The starting antibody Fv covered a broad surface of a protein kinase domain-containing protein from Diversisporales. Its heavy chain lay against mostly aromatic and aliphatic side chains, while its light chain spanned a tyrosine-bearing loop and several charged patches.

Target: MSQEKGIFYCPAGHSYNNYSHLFHSRCNSCTNENFSREFGTWSSGNVEIDKAIQKSQKNHQEYYGNSLQWIPYNNFRDIKHIADGGYGSVCSAILKNGIKKDWDFNKQDWEYSYVGSKVALKEINDSRHDISKFLREVCYFYLDYKLF

Starting design: VH: EVKLHQSGAELVNPGASVKISCKAPGYGFPMFRTEWVKQRPGHGLEWIGEIHAFFGITNYNEKFKDKATFTADTSSNTAYMQLSSLTSDDSAVYYCAKVSFGYWGQGTTVTVSS VL: DIELTQSPSSMYASLGERVTITCKASQDVNNELNWFQQKPGKSPKTLIYHASNLMDGVPSRFSGSGSGQDYSLIISSLEFEDMGIYYCLQDYKKPYTFGGGTKLELK

The two are predicted to dock like this:
Amino acid sequence: MSQEKGIFYCPAGHSYNNYSHLFHSRCNSCTNENFSREFGTWSSGNVEIDKAIQKSQKNHQEYYGNSLQWIPYNNFRDIKHIADGGYGSVCSAILKNGIKKDWDFNKQDWEYSYVGSKVALKEINDSRHDISKFLREVCYFYLDYKLF
Amino acid sequence: EVKLHQSGAELVNPGASVKISCKAPGYGFPMFRTEWVKQRPGHGLEWIGEIHAFFGITNYNEKFKDKATFTADTSSNTAYMQLSSLTSDDSAVYYCAKVSFGYWGQGTTVTVSS
Amino acid sequence: DIELTQSPSSMYASLGERVTITCKASQDVNNELNWFQQKPGKSPKTLIYHASNLMDGVPSRFSGSGSGQDYSLIISSLEFEDMGIYYCLQDYKKPYTFGGGTKLELK
Repeated sequence: MSQEKGIFYCPAGHSYNNYSHLFHSRCNSCTNENFSREFGTWSSGNVEIDKAIQKSQKNHQEYYGNSLQWIPYNNFRDIKHIADGGYGSVCSAILKNGIKKDWDFNKQDWEYSYVGSKVALKEINDSRHDISKFLREVCYFYLDYKLF
Repeated sequence: EVKLHQSGAELVNPGASVKISCKAPGYGFPMFRTEWVKQRPGHGLEWIGEIHAFFGITNYNEKFKDKATFTADTSSNTAYMQLSSLTSDDSAVYYCAKVSFGYWGQGTTVTVSS
Repeated sequence: DIELTQSPSSMYASLGERVTITCKASQDVNNELNWFQQKPGKSPKTLIYHASNLMDGVPSRFSGSGSGQDYSLIISSLEFEDMGIYYCLQDYKKPYTFGGGTKLELK
């Protein structure tokens, strides 16, 4: 029976002292690097929101694999109003393409979860801040894909 | 580094109610949702339900729907679970958890006198 | 409800031994399977999330594997501090459910 001792590498060159760190074609370093590599490919249109999302993704493992992600509006369908709350209205929607969980280093692509799942959305109202007037054509939502 | 603080142990009479608190040091995104879990001696863990403070949405395990009520106070970063109509079967250790189940409170022991 | 069946319910093992604990779900849980350790008188401590991802600060001798309905927690070389009860948890579909636990004792 062969031992799992020694140094093991993911295809991107990250090293580990146990092969179990590479199970499911995953590597935490690959995941974090690929989130970071993509920072320049998206924007919410608000620098402070973008920074908050990026900060959460830099700490993806600390969020139990549930860091914030920017989801383009066209990734939602069947948006339905549920209720009004203190900070805005709550809607439900279908999340068409899911959310990124881990980088699959064999496929060289993301593993997605919650494809086609019902999610909760809460519109963030734009009162009290000048930057919100620039963004009145864009609705900002906070979503939770485990709430339903 | 995240430490959830729960309220202290409760010794109560049958038929009474108790309210357990769970306070997080942080506010915002990762701390909005609170999971509640029951553990009885010699039994496993049971999910009671959850509250999401930002959305104001609760989900209850059907087994506990008439037993537990969740509330939250976002200004104090505190979630609450009230247990009503207590019986000896409700004697247990109750935990809160946050960031899904990544972080756990220290537990609150509830003892219902016979 | 999704039932999680852990095996074994208890076991004895020696220091340095490789330990494997299994969790079988009654239906596919899509890798939303987590592992917790609980020591006597203490709260649970999460070890593994999303089937195979280690929490920060968890020793590398712990690993998780499996997919679909069949999952395992592996301790590659048992240490004295690893004694306790291990639980699996699915957070794929509500109500969330826990395995019955596996008590790990020193031989």

All structures and outcomes here were predicted, and none was checked experimentally. Numbering is sequential along each chain, and residues without a chain label belong to the target.

## Candidate 1

This candidate combined light-chain N31->R, S52->F and N53->T. Light-chain N31 had grazed R26 and E111, light-chain S52 had hydrogen-bonded to H24 and R26, and light-chain N53 to R26 and D102. The trio was predicted to strengthen binding and became the best design so far.

The arginine formed salt bridges with D102 and E111 despite nearby R26, the phenylalanine packed against H24 and R26, and the threonine made little contact. The first two plausibly helped, though their contributions were not separated here.

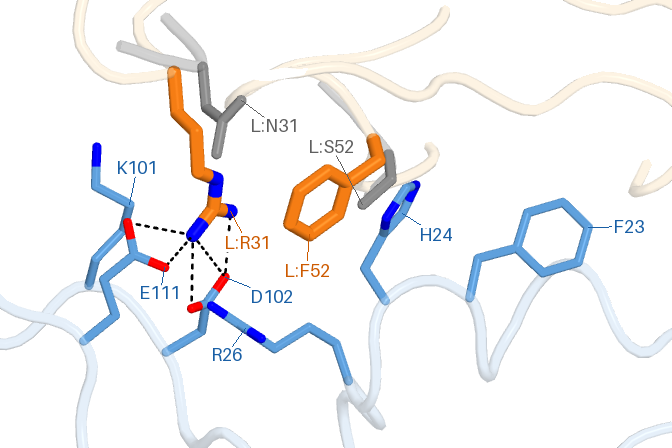
Light-chain N31->R and S52->F near target H24, R26, D102 and E111, with old side chains gray, new ones orange and target residues blue. These views use one predicted model apiece and draw its polar contacts as dashes; a bond that most other predictions lack is treated as absent in the text.

## Candidate 2

Light-chain R31->D replaced the arginine bridging D102 and E111. The model put it behind the best design so far. The aspartate found no steady contact, and neighboring light-chain contacts with K101 disappeared. An acid probably suited this carboxylate pair poorly.

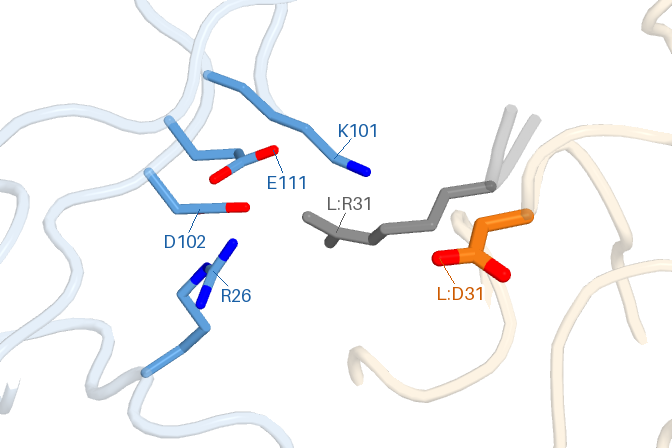
Light-chain R31->D near target R26, D102 and E111.

## Candidate 3

Light-chain Y49->R changed a framework tyrosine that packed against Y64. It was flagged as probably binding far more loosely. No reliable complex emerged, but a flexible, charged side chain was presumably a poor replacement for ring-to-ring packing.

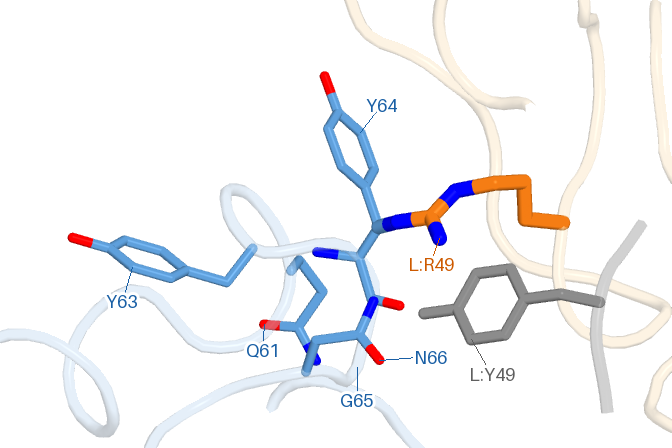
Light-chain Y49->R near target Y64 and G65.

## Candidate 4

Light-chain R31->N restored the original residue in place of the arginine paired with D102 and E111. Binding was predicted to weaken. The asparagine held no steady contact. Since a neutral residue also fell short, the arginine apparently contributed something positive, most likely its salt bridges.

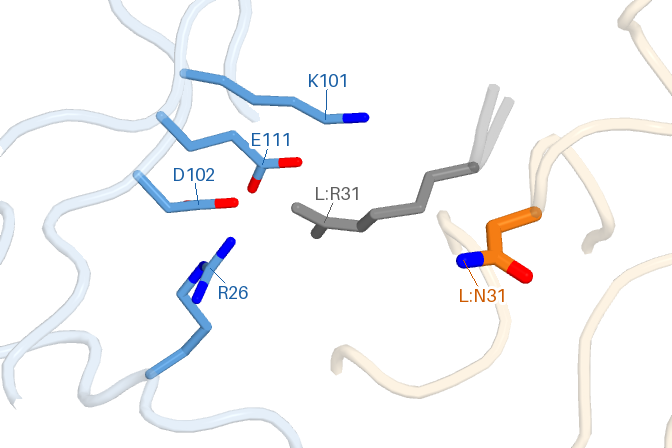
Light-chain R31->N near target D102 and E111.

## Candidate 5

Light-chain D91->W replaced a CDR-L3 aspartate that formed a salt bridge with K146. The prediction placed it far behind the best design so far, with no dependable binding pose. The indole may have been too bulky, although this result alone could not separate size from lost charge.

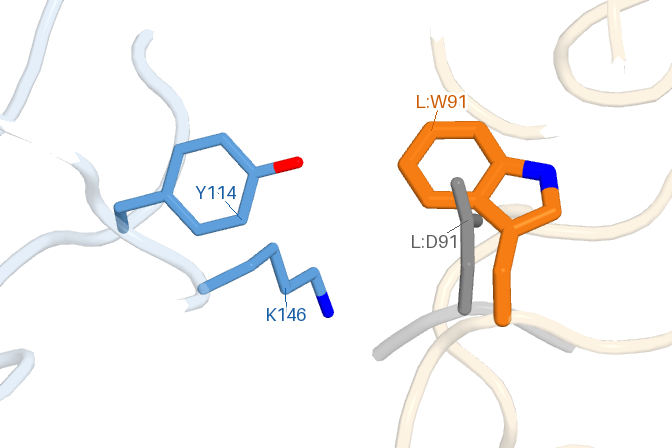
Light-chain D91->W near target Y114 and K146.

## Candidate 6

Heavy-chain F29->W, P30->W and F54->W came together. The first site had packed against Y63, S67, L68 and Y142, the second against Y63, and the third against K122, I124, L135 and Y142. Predicted binding was about indistinguishable from the best design so far, which was kept.

Heavy-chain W29 lost steady contact, heavy-chain W30 reached I131, F134 and L135, and heavy-chain W54 retained the backbone hydrogen bond to K122 and similar packing. Gains and losses may have canceled.

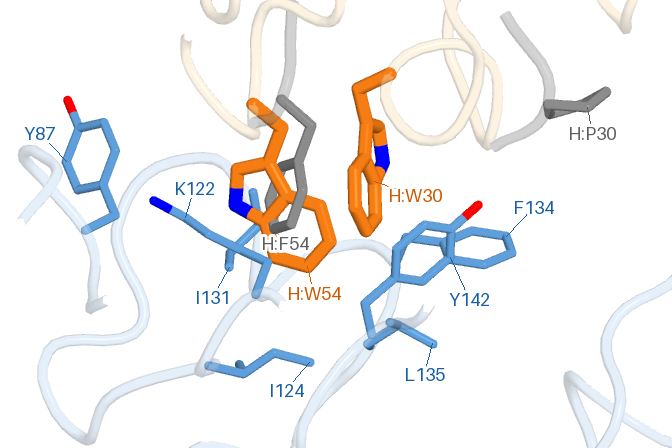
Heavy-chain F54->W and P30->W near target K122, I131, F134 and Y142.

## Candidate 7

Heavy-chain Y103->V removed a ring that packed against and hydrogen-bonded to Y64. Binding was predicted to stay about the same, and the tyrosine was kept. The valine made no steady contact, suggesting that this particular partner of Y64 was dispensable.

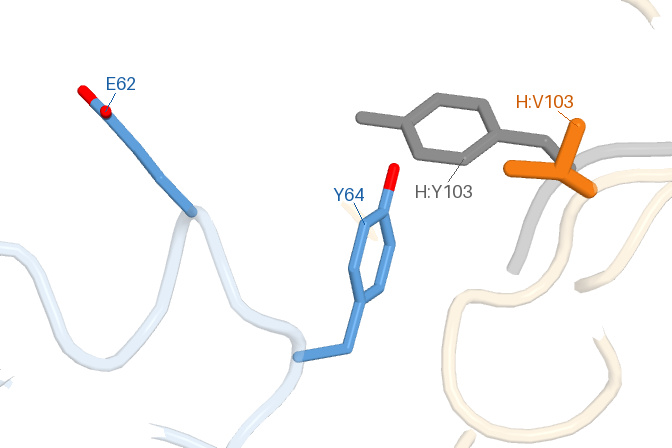
Heavy-chain Y103->V near target E62 and Y64.

## Candidate 8

Heavy-chain F54->Y joined light-chain E32->K and F52->I. Heavy-chain F54 had packed around K122 and Y142, light-chain E32 had paired with K101 and K146 and hydrogen-bonded to Y114, and light-chain F52 had covered H24 and R26. The model ranked this candidate behind the best design so far.

The tyrosine kept K122 and Y142, and the isoleucine kept H24 and R26. The new lysine lost both salt bridges and sat near K101, making repulsion a plausible but unisolated cause.

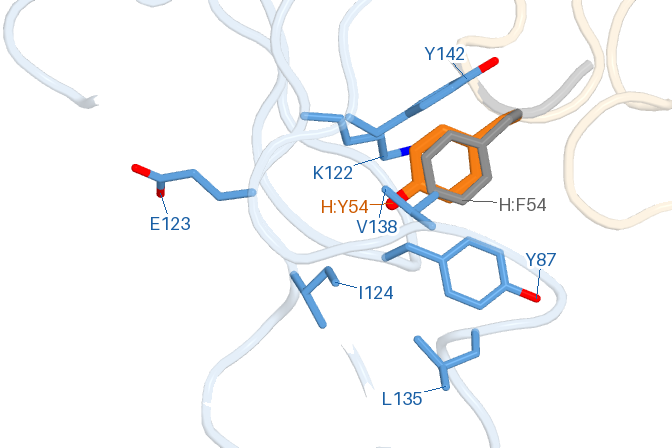
Heavy-chain F54->Y near target Y87, K122 and Y142.

## Candidate 9

Heavy-chain G102->R added a long side chain where glycine had only brushed Y64. It was flagged as a probably looser binder. The arginine packed against Y64 and hydrogen-bonded to its backbone, but heavy-chain S100 lost its hydrogen bond to N66. The added bulk may have disturbed CDR-H3.

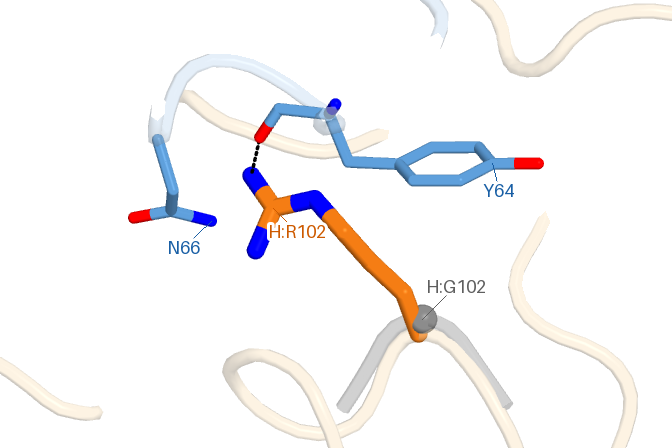
Heavy-chain G102->R near target Y64 and N66.

## Candidate 10

This candidate combined heavy-chain F55->Y and G102->N with light-chain R31->K. Heavy-chain F55 had nestled among V90, A120, L121, K122, Y142, D144 and L147, the glycine had grazed Y64, and the arginine had bridged D102 and E111. Binding was predicted to weaken greatly.

No credible pose remained. A hydroxyl might have fitted badly in that largely nonpolar pocket, but any of the three substitutions could have contributed.

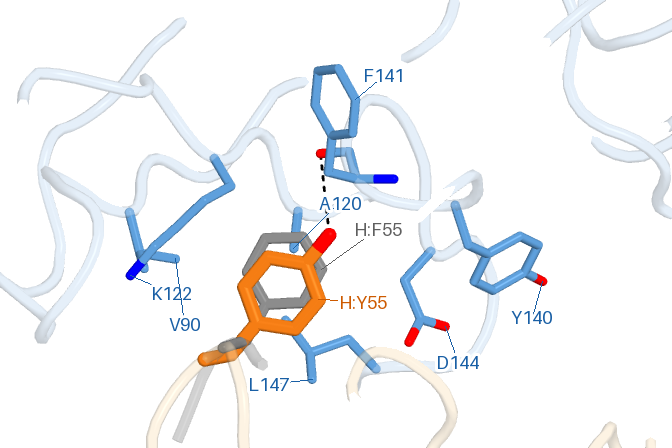
Heavy-chain F55->Y near target V90, A120, K122 and L147.

## Candidate 11

Heavy-chain F55->L came with light-chain R31->N and F52->N, changing the same pocket residue, the partner of D102 and E111, and the ring against H24 and R26. The prediction fell far behind the best design so far.

The model could not place the binder reliably. The asparagine replacing arginine had already been unfavorable alone, and removing two rings may have compounded the loss.

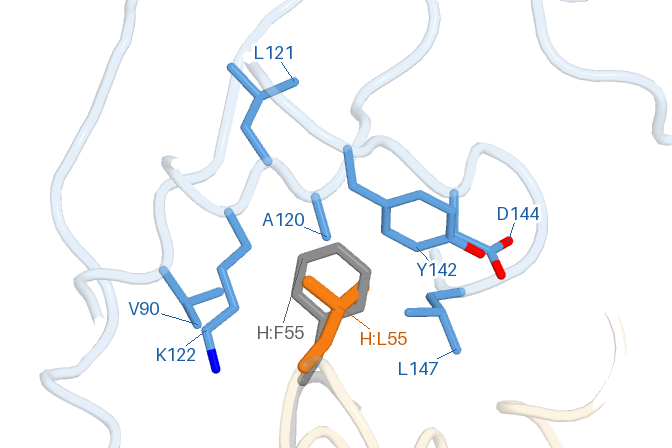
Heavy-chain F55->L near target V90, A120, L121 and Y142.

## Candidate 12

Heavy-chain F32->H accompanied light-chain R31->D and D91->H. The phenylalanine had barely reached Y142, the arginine had paired with D102 and E111, and the aspartate with K146. Predicted binding was looser.

Heavy-chain H32 only grazed V138 and light-chain D31 only K101, while light-chain H91 hydrogen-bonded to K146. Losing the arginine's salt bridges could have been enough, as in candidate 2.

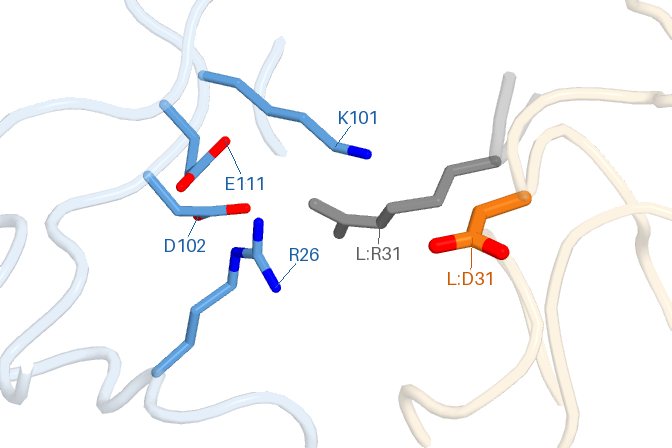
Light-chain R31->D near target K101, D102 and E111.

## Candidate 13

Heavy-chain F29->R and E50->S were combined with light-chain R31->W. The phenylalanine had packed against Y63, S67, L68 and Y142, the glutamate had skimmed K146 and L147, and the arginine had bridged D102 and E111. Binding was predicted to become much weaker.

No trustworthy complex formed. Putting a charge into an aromatic contact while removing one from the acidic patch plausibly hurt, but the effects were inseparable.

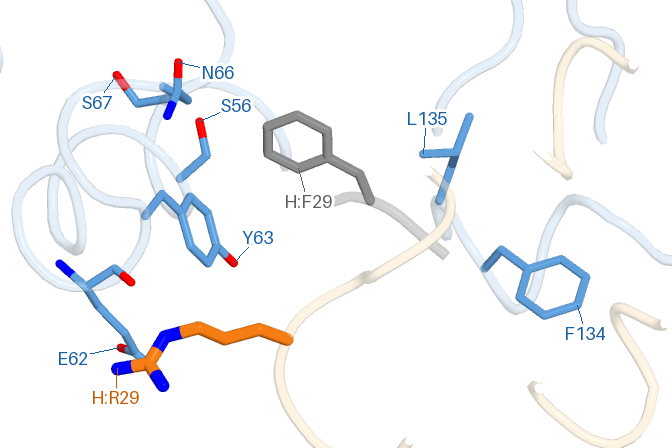
Heavy-chain F29->R, laid onto the earlier design's pose, near target Y63, S67 and F134.

## Candidate 14

Heavy-chain N59->S shortened a residue that hydrogen-bonded to the L147 backbone. The model put it ahead, making it the best design so far.

The serine had no steady contact, and heavy-chain H52 lost its hydrogen bond to D144. Elsewhere, light-chain E32 gained a hydrogen bond to S113 and light-chain L54 one to H21. The local contacts did not explain the improvement.

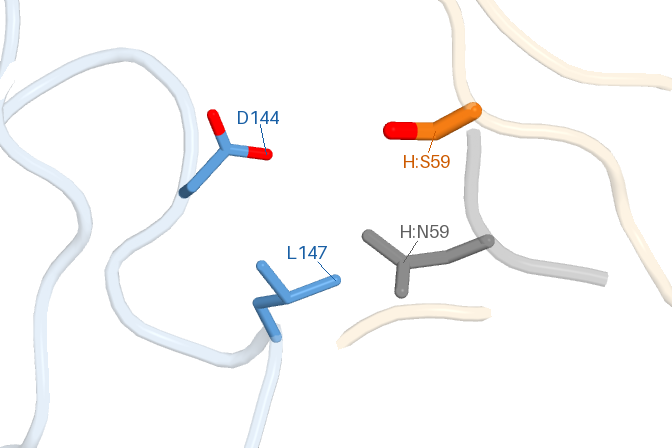
Heavy-chain N59->S near target D144 and L147.

## Candidate 15

Heavy-chain R33->E joined light-chain L54->D and D91->P. By then, the arginine only grazed Y142, the leucine's backbone hydrogen-bonded to H21, and the aspartate barely reached Y114. Predicted binding was tighter, and all three were carried forward.

The pose shifted. Heavy-chain E33 hydrogen-bonded to Y142, light-chain P91 made a backbone hydrogen bond to K146, and light-chain D54 made little contact. Heavy-chain M31 and F32 gained packing against L68 and Y63, respectively. The gain may have reflected this overall reseating, and no single substitution could be credited.

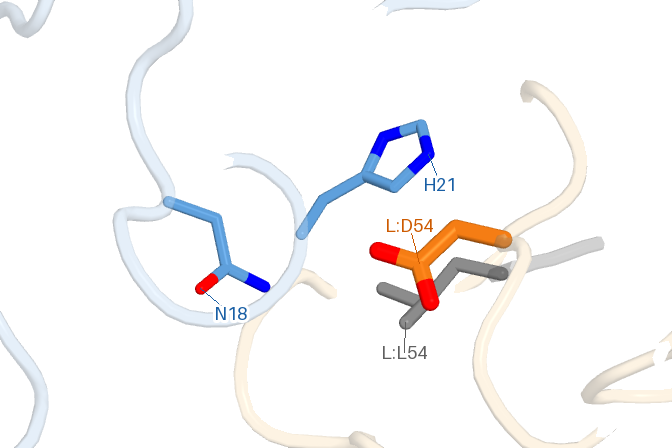
Light-chain L54->D near target N18 and H21.

## Candidate 16

Light-chain P91->E replaced the proline whose backbone bonded to K146. Binding was predicted to weaken. The glutamate formed a salt bridge with K146, but light-chain K93 and K94 lost packing against Y114 and L147, respectively. Loop shape apparently mattered more than charge pairing here.

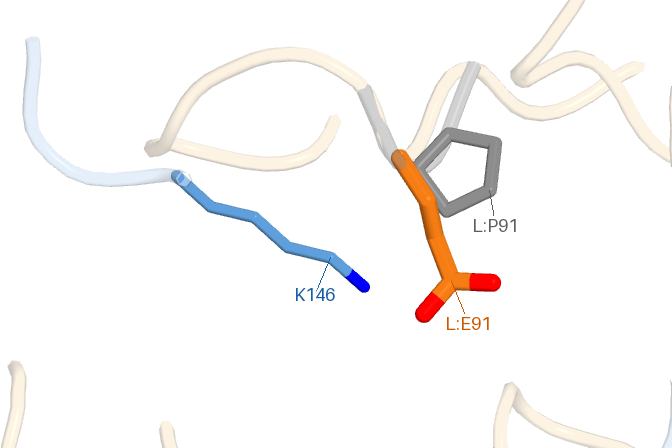
Light-chain P91->E near target K146.

## Candidate 17

Heavy-chain S100->A came with light-chain R31->N and T53->Y. The serine had hydrogen-bonded to N66, the arginine had bridged D102 and E111, and the threonine had brushed N28 and D102. The prediction landed far behind the best design so far.

The tyrosine packed against H21 and N28, but the alanine and asparagine barely made contact. The new packing probably could not offset the lost polar interactions.

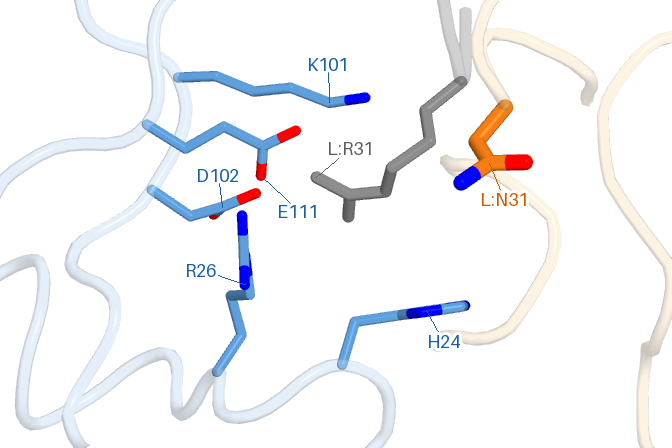
Light-chain R31->N near target K101, D102 and E111.

## What the predictions favored

Candidate 15 was the best overall, with a confidently modelled interface and far better predicted binding than the start. It carried heavy-chain R33->E and N59->S, plus light-chain N31->R, S52->F, N53->T, L54->D and D91->P.

Final design: VH: EVKLHQSGAELVNPGASVKISCKAPGYGFPMFETEWVKQRPGHGLEWIGEIHAFFGITSYNEKFKDKATFTADTSSNTAYMQLSSLTSDDSAVYYCAKVSFGYWGQGTTVTVSS VL: DIELTQSPSSMYASLGERVTITCKASQDVNRELNWFQQKPGKSPKTLIYHAFTDMDGVPSRFSGSGSGQDYSLIISSLEFEDMGIYYCLQPYKKPYTFGGGTKLELK

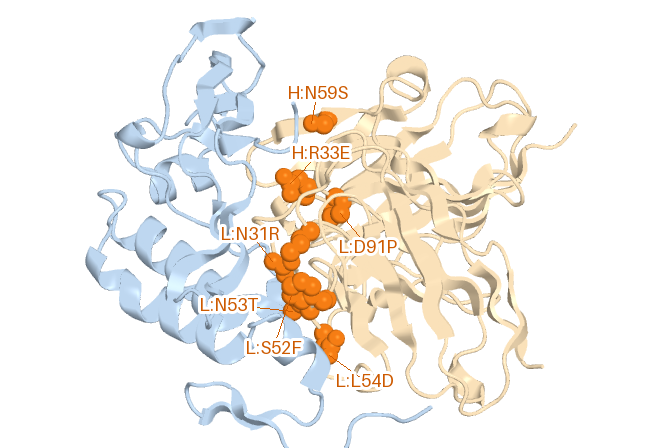
The final complex, with the target pale blue, the binder pale orange and side chains differing from the start as orange spheres.

The clearest predicted preferences were arginine at light-chain 31, facing D102 and E111, and tyrosine at light-chain 49, against Y64. Single substitutions also favored glycine over arginine at heavy-chain 102, serine over asparagine at heavy-chain 59, and proline over glutamate at light-chain 91, beside K146.

More tentatively, the predictions favored an acid at light-chain 32 near K101, serine at heavy-chain 100 for N66, and phenylalanines at light-chain 52 against H24 and R26, heavy-chain 29 against Y63, and heavy-chain 55 against I124 and Y142 in the final pose.

They argued against giving up the light-chain 31 arginine, putting arginine at light-chain 49, or placing tryptophan at light-chain 91. An added contact was no guarantee of predicted improvement, particularly when neighboring residues lost theirs.